The target is the outer membrane usher protein FimD from Gammaproteobacteria.

Target sequence: MRAIITVKRGDRPVPFGSVVREVQSGVTSMAGDDGQIYLSGLPLKGNLLIQWGDGKGSQCRANYSLPEESLKQAVVMATATCS

Starting nanobody, numbered sequentially along the chain, as is the target: AVQLQASGGGFVQPGGSLRLSCAASGFTDDDFVMGWFRQAPGKEREFVSAINWYVGVKYYADSVKGRFTISRDNSKNTVYLQMNSLRAEDTATYYCARARADLIVRFLRGGDGAVWGQGTQVTVSS

Predicted complex (target, then binder):
Amino acid sequence: MRAIITVKRGDRPVPFGSVVREVQSGVTSMAGDDGQIYLSGLPLKGNLLIQWGDGKGSQCRANYSLPEESLKQAVVMATATCS
Amino acid sequence: AVQLQASGGGFVQPGGSLRLSCAASGFTDDDFVMGWFRQAPGKEREFVSAINWYVGVKYYADSVKGRFTISRDNSKNTVYLQMNSLRAEDTATYYCARARADLIVRFLRGGDGAVWGQGTQVTVSS
Repeated sequence: MRAIITVKRGDRPVPFGSVVREVQSGVTSMAGDDGQIYLSGLPLKGNLLIQWGDGKGSQCRANYSLPEESLKQAVVMATATCS
Repeated sequence: AVQLQASGGGFVQPGGSLRLSCAASGFTDDDFVMGWFRQAPGKEREFVSAINWYVGVKYYADSVKGRFTISRDNSKNTVYLQMNSLRAEDTATYYCARARADLIVRFLRGGDGAVWGQGTQVTVSS
């Protein structure tokens, strides 16, 4: 599954250049402008670890869950909150 | 094999504009990211901008954000970099590069895993 997941931390997007990893599948990417993260090979449900530095104050986690209809779309657009 | 042709460099005064083009040739059905790096004399090559081809997610270095705009033309397999408000520190050889989309982290950090085009010179001087 291919997705653009827009991730916010509070009211602000995750930092540009944040390294993103989906925990179970091991898929990685990087946050672009406005917190947009393009990922391919995702499961319908997952947990993103988003890091922009060393230590717990420079990372956050976002859960996402998408309906099965998402498997029929070429690219899925979604949002998530990172905490 | 994929080949990249960069063009559009030149001489321009500070505050001026240039548009770079990078045309891809050769067949591939991989999901990919394509973009620009630059290298000034005596400096390490640095990331400038990139775009994911299928989804259009855009990436910019902080030094160019707000001044440069990356775009693509699917019908021509071409990526463009519109450079506005040019400064002397933008003077460099600009290189087009392309990599698999799943290598985005390595690509943005220094172009690891990329196919490179020949450079085009951009000179910003009064």

All structures and outcomes here are computed predictions, plausible but untested by experiment.

Carrying D31→K, the complex is predicted to be less stable than with the starting design. The binder's D31, in CDR1, forms a salt bridge with target R2 and both packs against and hydrogen-bonds to target Y38. With lysine, the binder cannot be placed reliably, perhaps because a positive charge now faces the arginine. The start remains the parent, the best design so far, from which the next variant is made.

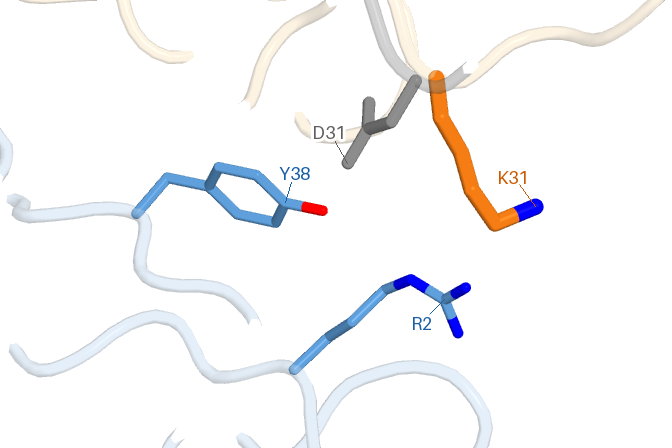
D31→K beside target R2 and Y38, with the old side chain gray, the new one orange and target residues blue. These views use one predicted model apiece and draw its polar contacts as dashes; the text counts only contacts that most of the models share.

For Y59→N, the predicted binding outlook is negative. The CDR2 tyrosine lies against target F16, A31 and G32 and hydrogen-bonds to the backbone of target M30. Asparagine yields no dependable pose, probably because a small polar group cannot cover the same surface. The tyrosine stays.

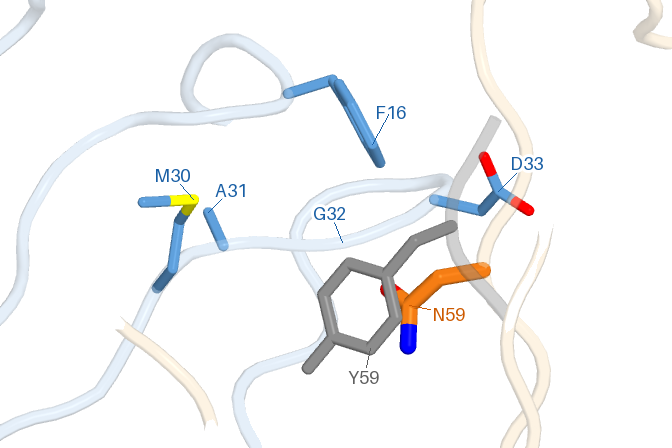
Y59→N with target F16, M30, A31, G32 and D33.

The V57→I variant is predicted to bind far more tightly than the parent. In CDR2, valine touches target I4 and Q36, while the longer isoleucine touches Q36 and Y38. Elsewhere, binder D30 gains a salt bridge with target R2, and binder V105 reaches target V19 and T28. Binder K58 loses its backbone hydrogen bond to target D33, and binder Y59 leaves target F16 and A31. The extra carbon seems to reseat the binder favorably, and this variant becomes the parent.

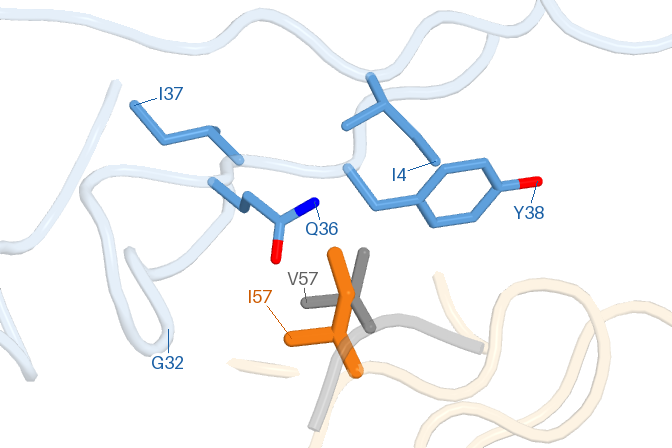
V57→I among target I4, G32, Q36, I37 and Y38.

With K58→M, the modelled complex appears about as stable as the parent's. Either side chain at this CDR2 position only grazes target F16 and G32, which may be why removing the charge matters little. Binder K65 loses its packing against target F16, and the change is not kept.

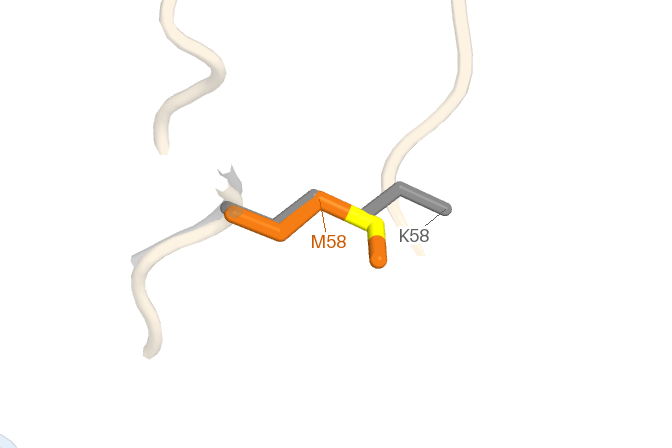
K58→M, with no target residue near enough to draw.

For D31→T + D102→L, the computed binding outlook is strongly negative. Binder D31 engages target R2 and Y38, whereas D102, in CDR3, only brushes target T28 and S40. The variant has no reliable pose. Losing the D31 salt bridge is a plausible cause, but neither change is tested alone, and both are dropped.

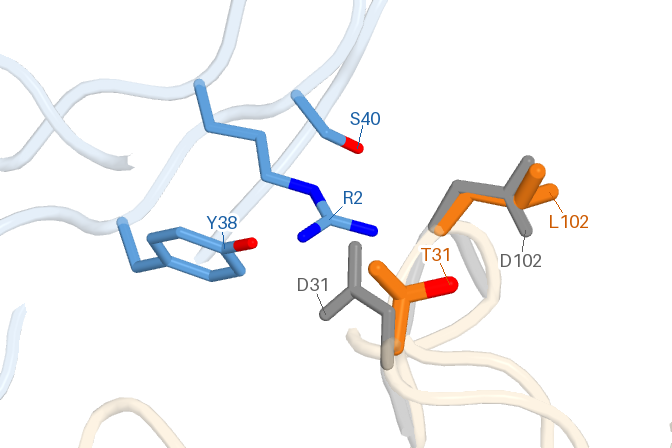
D31→T + D102→L laid onto the parent's pose, with target R2, Y38 and S40.

The D31→L + D102→Q variant is expected to bind far less tightly than the parent. Leucine can reproduce neither the salt bridge to target R2 nor the side-chain hydrogen bond to target Y38, while glutamine removes a charge at the interface's edge. No trustworthy pose emerges and the effects cannot be separated. The parent stands.

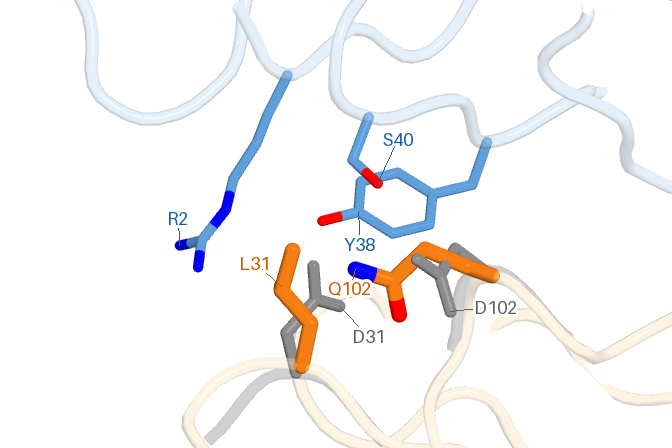
D31→L + D102→Q superimposed on the parent's pose, near target R2, Y38 and S40.

Carrying Y59→F, the complex is predicted to be about as stable as the parent's. Phenylalanine still rests on target M30 but gives up the hydrogen bond to its backbone, and binder Y54 gains contact with target R2. This suggests that the ring matters more than the hydroxyl. The parent keeps tyrosine.

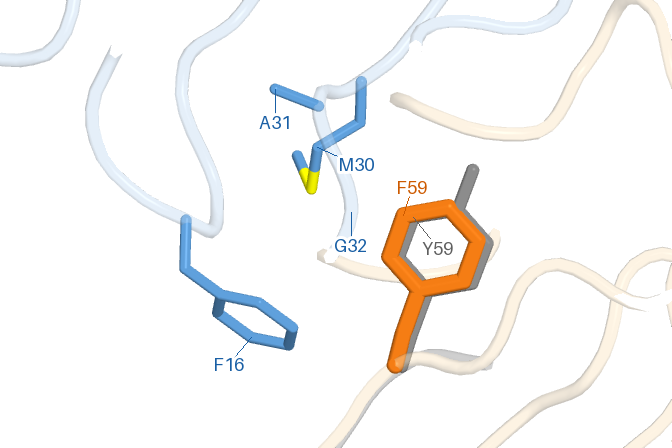
Y59→F beside target F16, M30, A31 and G32.

For R106→P, the predicted binding outlook is neutral. Neither residue at this CDR3 position makes lasting contact with the target. The loop seems to tolerate proline's restricted backbone, although neighboring V105 loses touch with target T28. The change is not carried forward.

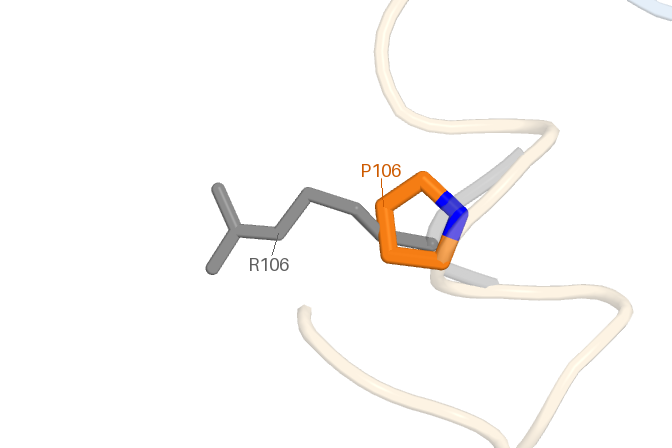
R106→P, with no target residue within drawing distance.

The D31→H variant is predicted to bind much more weakly than the parent. Histidine keeps the packing and hydrogen bond with target Y38 and adds a hydrogen bond to target S40, but no longer engages target R2. Binder Y59 gains target F16 and G32, and binder V105 trades target T28 for M30. These gains apparently cannot offset the lost hold on the arginine, and the variant is set aside.

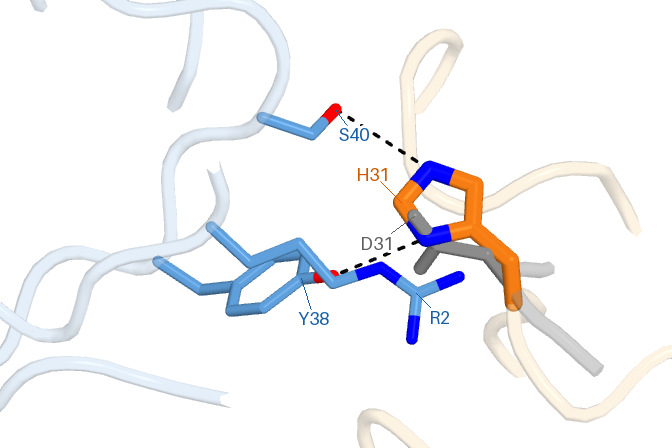
D31→H with target R2, Y38 and S40.

With D31→W, the modelled complex appears far less stable than the parent's. Tryptophan spreads over target R2, Y38, A74 and V75, but lacks the aspartate's salt bridge and hydrogen bond. Binder Y59 and A101 pick up target G32 and Y38, respectively. Meanwhile, binder D30 loses its salt bridge to target R2, binder N52 leaves target Y38, and Y59 loses its hydrogen bond to target M30. Added bulk seems a poor substitute for those polar contacts, and the parent is retained.

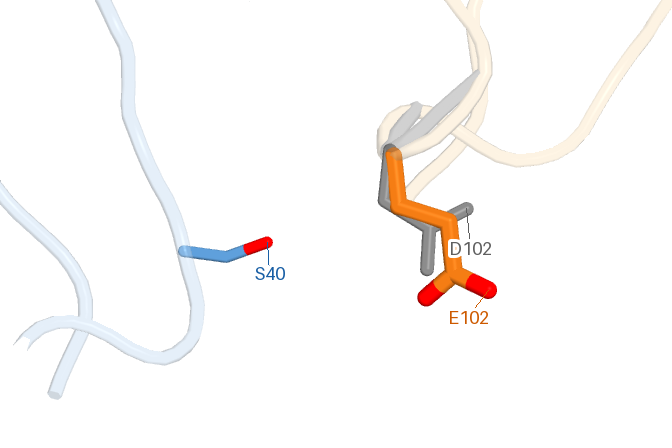
D31→W among target R2, Y38, S40, A74 and V75.

For N52→D, the computed binding outlook is strongly negative. Both side chains at this CDR2 position lie against target Y38. Binder Y59 gains target A31 and G32, and binder Y60 gains target F16, but the salt bridges from binder D30 to target R2 and binder K65 to target D33 disappear. A negative charge may be costly against an aromatic ring, though the unchanged local contact does not itself explain the result. Asparagine stays.

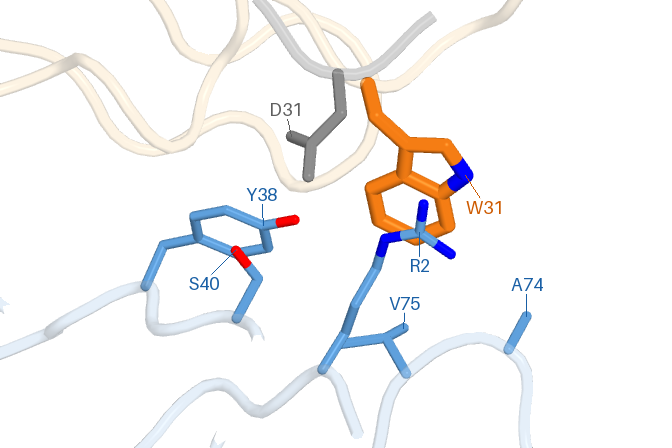
N52→D next to target Y38.

The D31→H + Y54→L variant is predicted to bind more tightly than the parent. H31 lacks the aspartate's salt bridge but keeps the packing against target R2 and Y38 and the hydrogen bond to Y38. In CDR2, Y54 touches only target V75, whereas leucine also reaches Y38. Binder Y60 gains target F16, while binder D30, N52 and V105 lose their contacts with target R2, Y38 and V19, respectively. Since D31→H alone fares far worse on the same parent, leucine makes the difference here, perhaps by letting histidine settle against the arginine. Y54→L alone is untested. Both changes pass into the new parent.

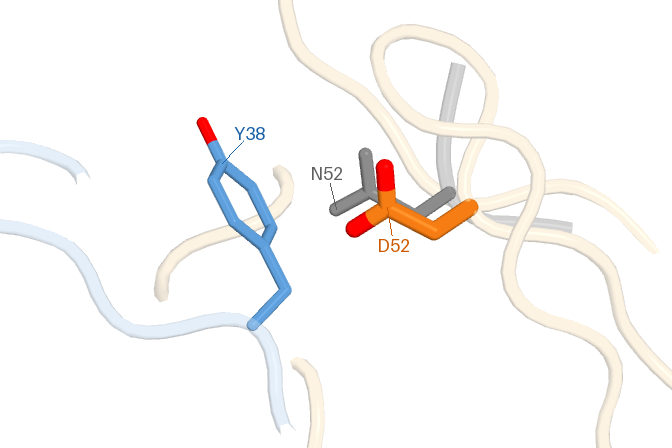

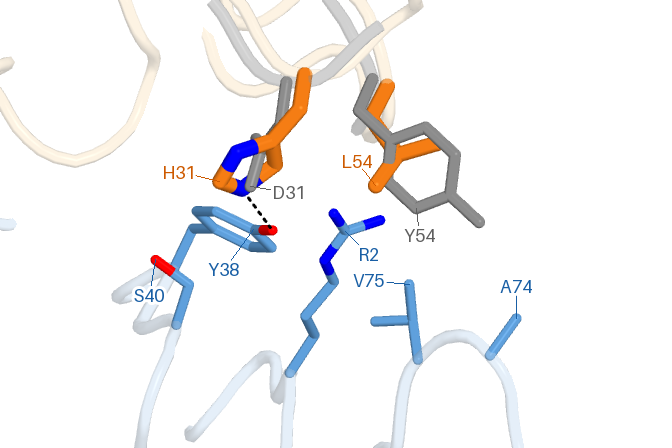

Carrying Y59→H, the complex is predicted to be far less stable than the parent's. Tyrosine rests on target M30 in this parent, and with histidine no credible pose is found. Taken with the asparagine and phenylalanine variants, this suggests a need for a larger, less polar ring than histidine offers. The change is dropped.

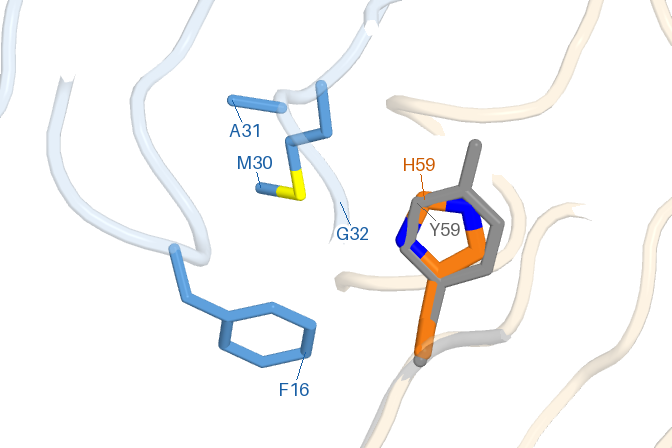
Y59→H near target F16, M30, A31 and G32.

For H31→E + I57→W, the predicted binding outlook is strongly negative. Binder H31 contacts target R2 and Y38, and binder I57 fits against target I4, Q36 and Y38. The variant cannot be placed with confidence. Glutamate could in principle pair with the arginine, so crowding by tryptophan is a reasonable suspicion, but either change could be responsible. Neither is kept.

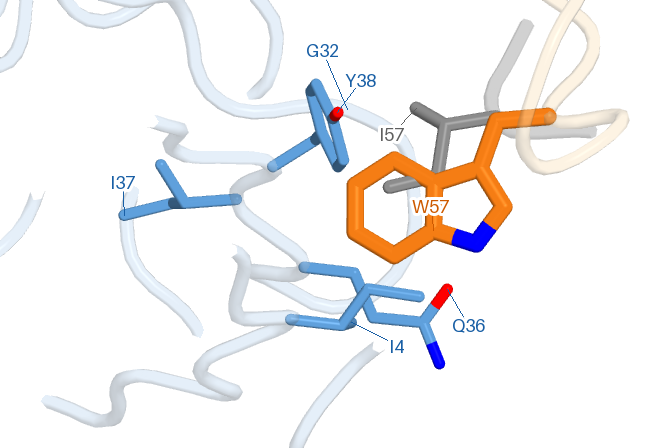
I57→W with target I4, G32, Q36, I37 and Y38.

The L108→V variant is expected to bind more tightly than the parent. Both side chains at this CDR3 position contact target M30. With valine, binder I104 also reaches M30 and binder V105 regains target V19, so the shorter side chain may let the loop sit closer. The change is kept.

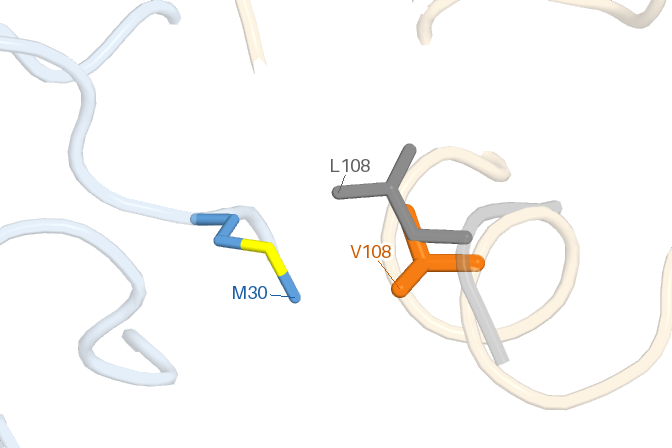
L108→V beside target M30.

The best design overall carries D31→H + Y54→L + V57→I + L108→V. It has a confidently modelled interface and is predicted to bind far better than the start.

Its sequence: AVQLQASGGGFVQPGGSLRLSCAASGFTDDHFVMGWFRQAPGKEREFVSAINWLVGIKYYADSVKGRFTISRDNSKNTVYLQMNSLRAEDTATYYCARARADLIVRFVRGGDGAVWGQGTQVTVSS

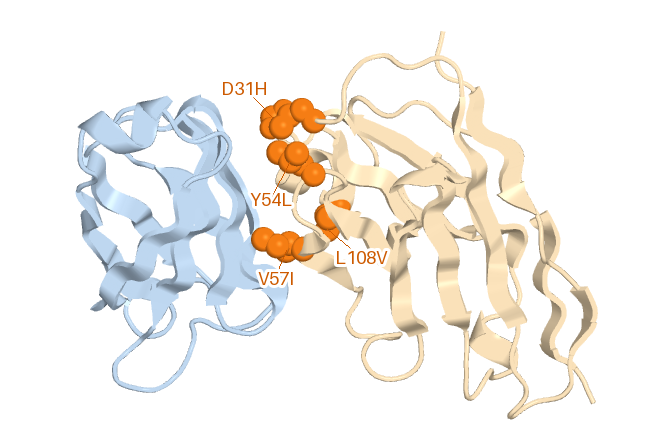
The whole final complex, with the target pale blue, the binder pale orange and side chains that differ from the start as orange spheres.

The predictions favor a binder that covers target I4, Q36, Y38 and V75 with moderately sized aliphatic side chains, here L54, V55 and I57 of CDR2. Binder position 31 does best when it engages target R2 and hydrogen-bonds to target Y38, as aspartate does, or histidine when accompanied by L54.

Around target M30, they favor tyrosine or phenylalanine at binder position 59, with the branched hydrophobic CDR3 residues I104, V105 and V108 covering target V19, S29 and M30. The framework also takes part: binder Y60 and K65 lie against target F16, and K65 pairs with target D33. Binder positions 58, 102 and 106 tolerate the single changes tried, without predicted gain.

The predictions argue against lysine or tryptophan at binder position 31, histidine there alongside Y54, aspartate at 52, and smaller polar residues at 59. Threonine, leucine or glutamate at 31 and tryptophan at 57 are also suspect, although each is seen only with a second change.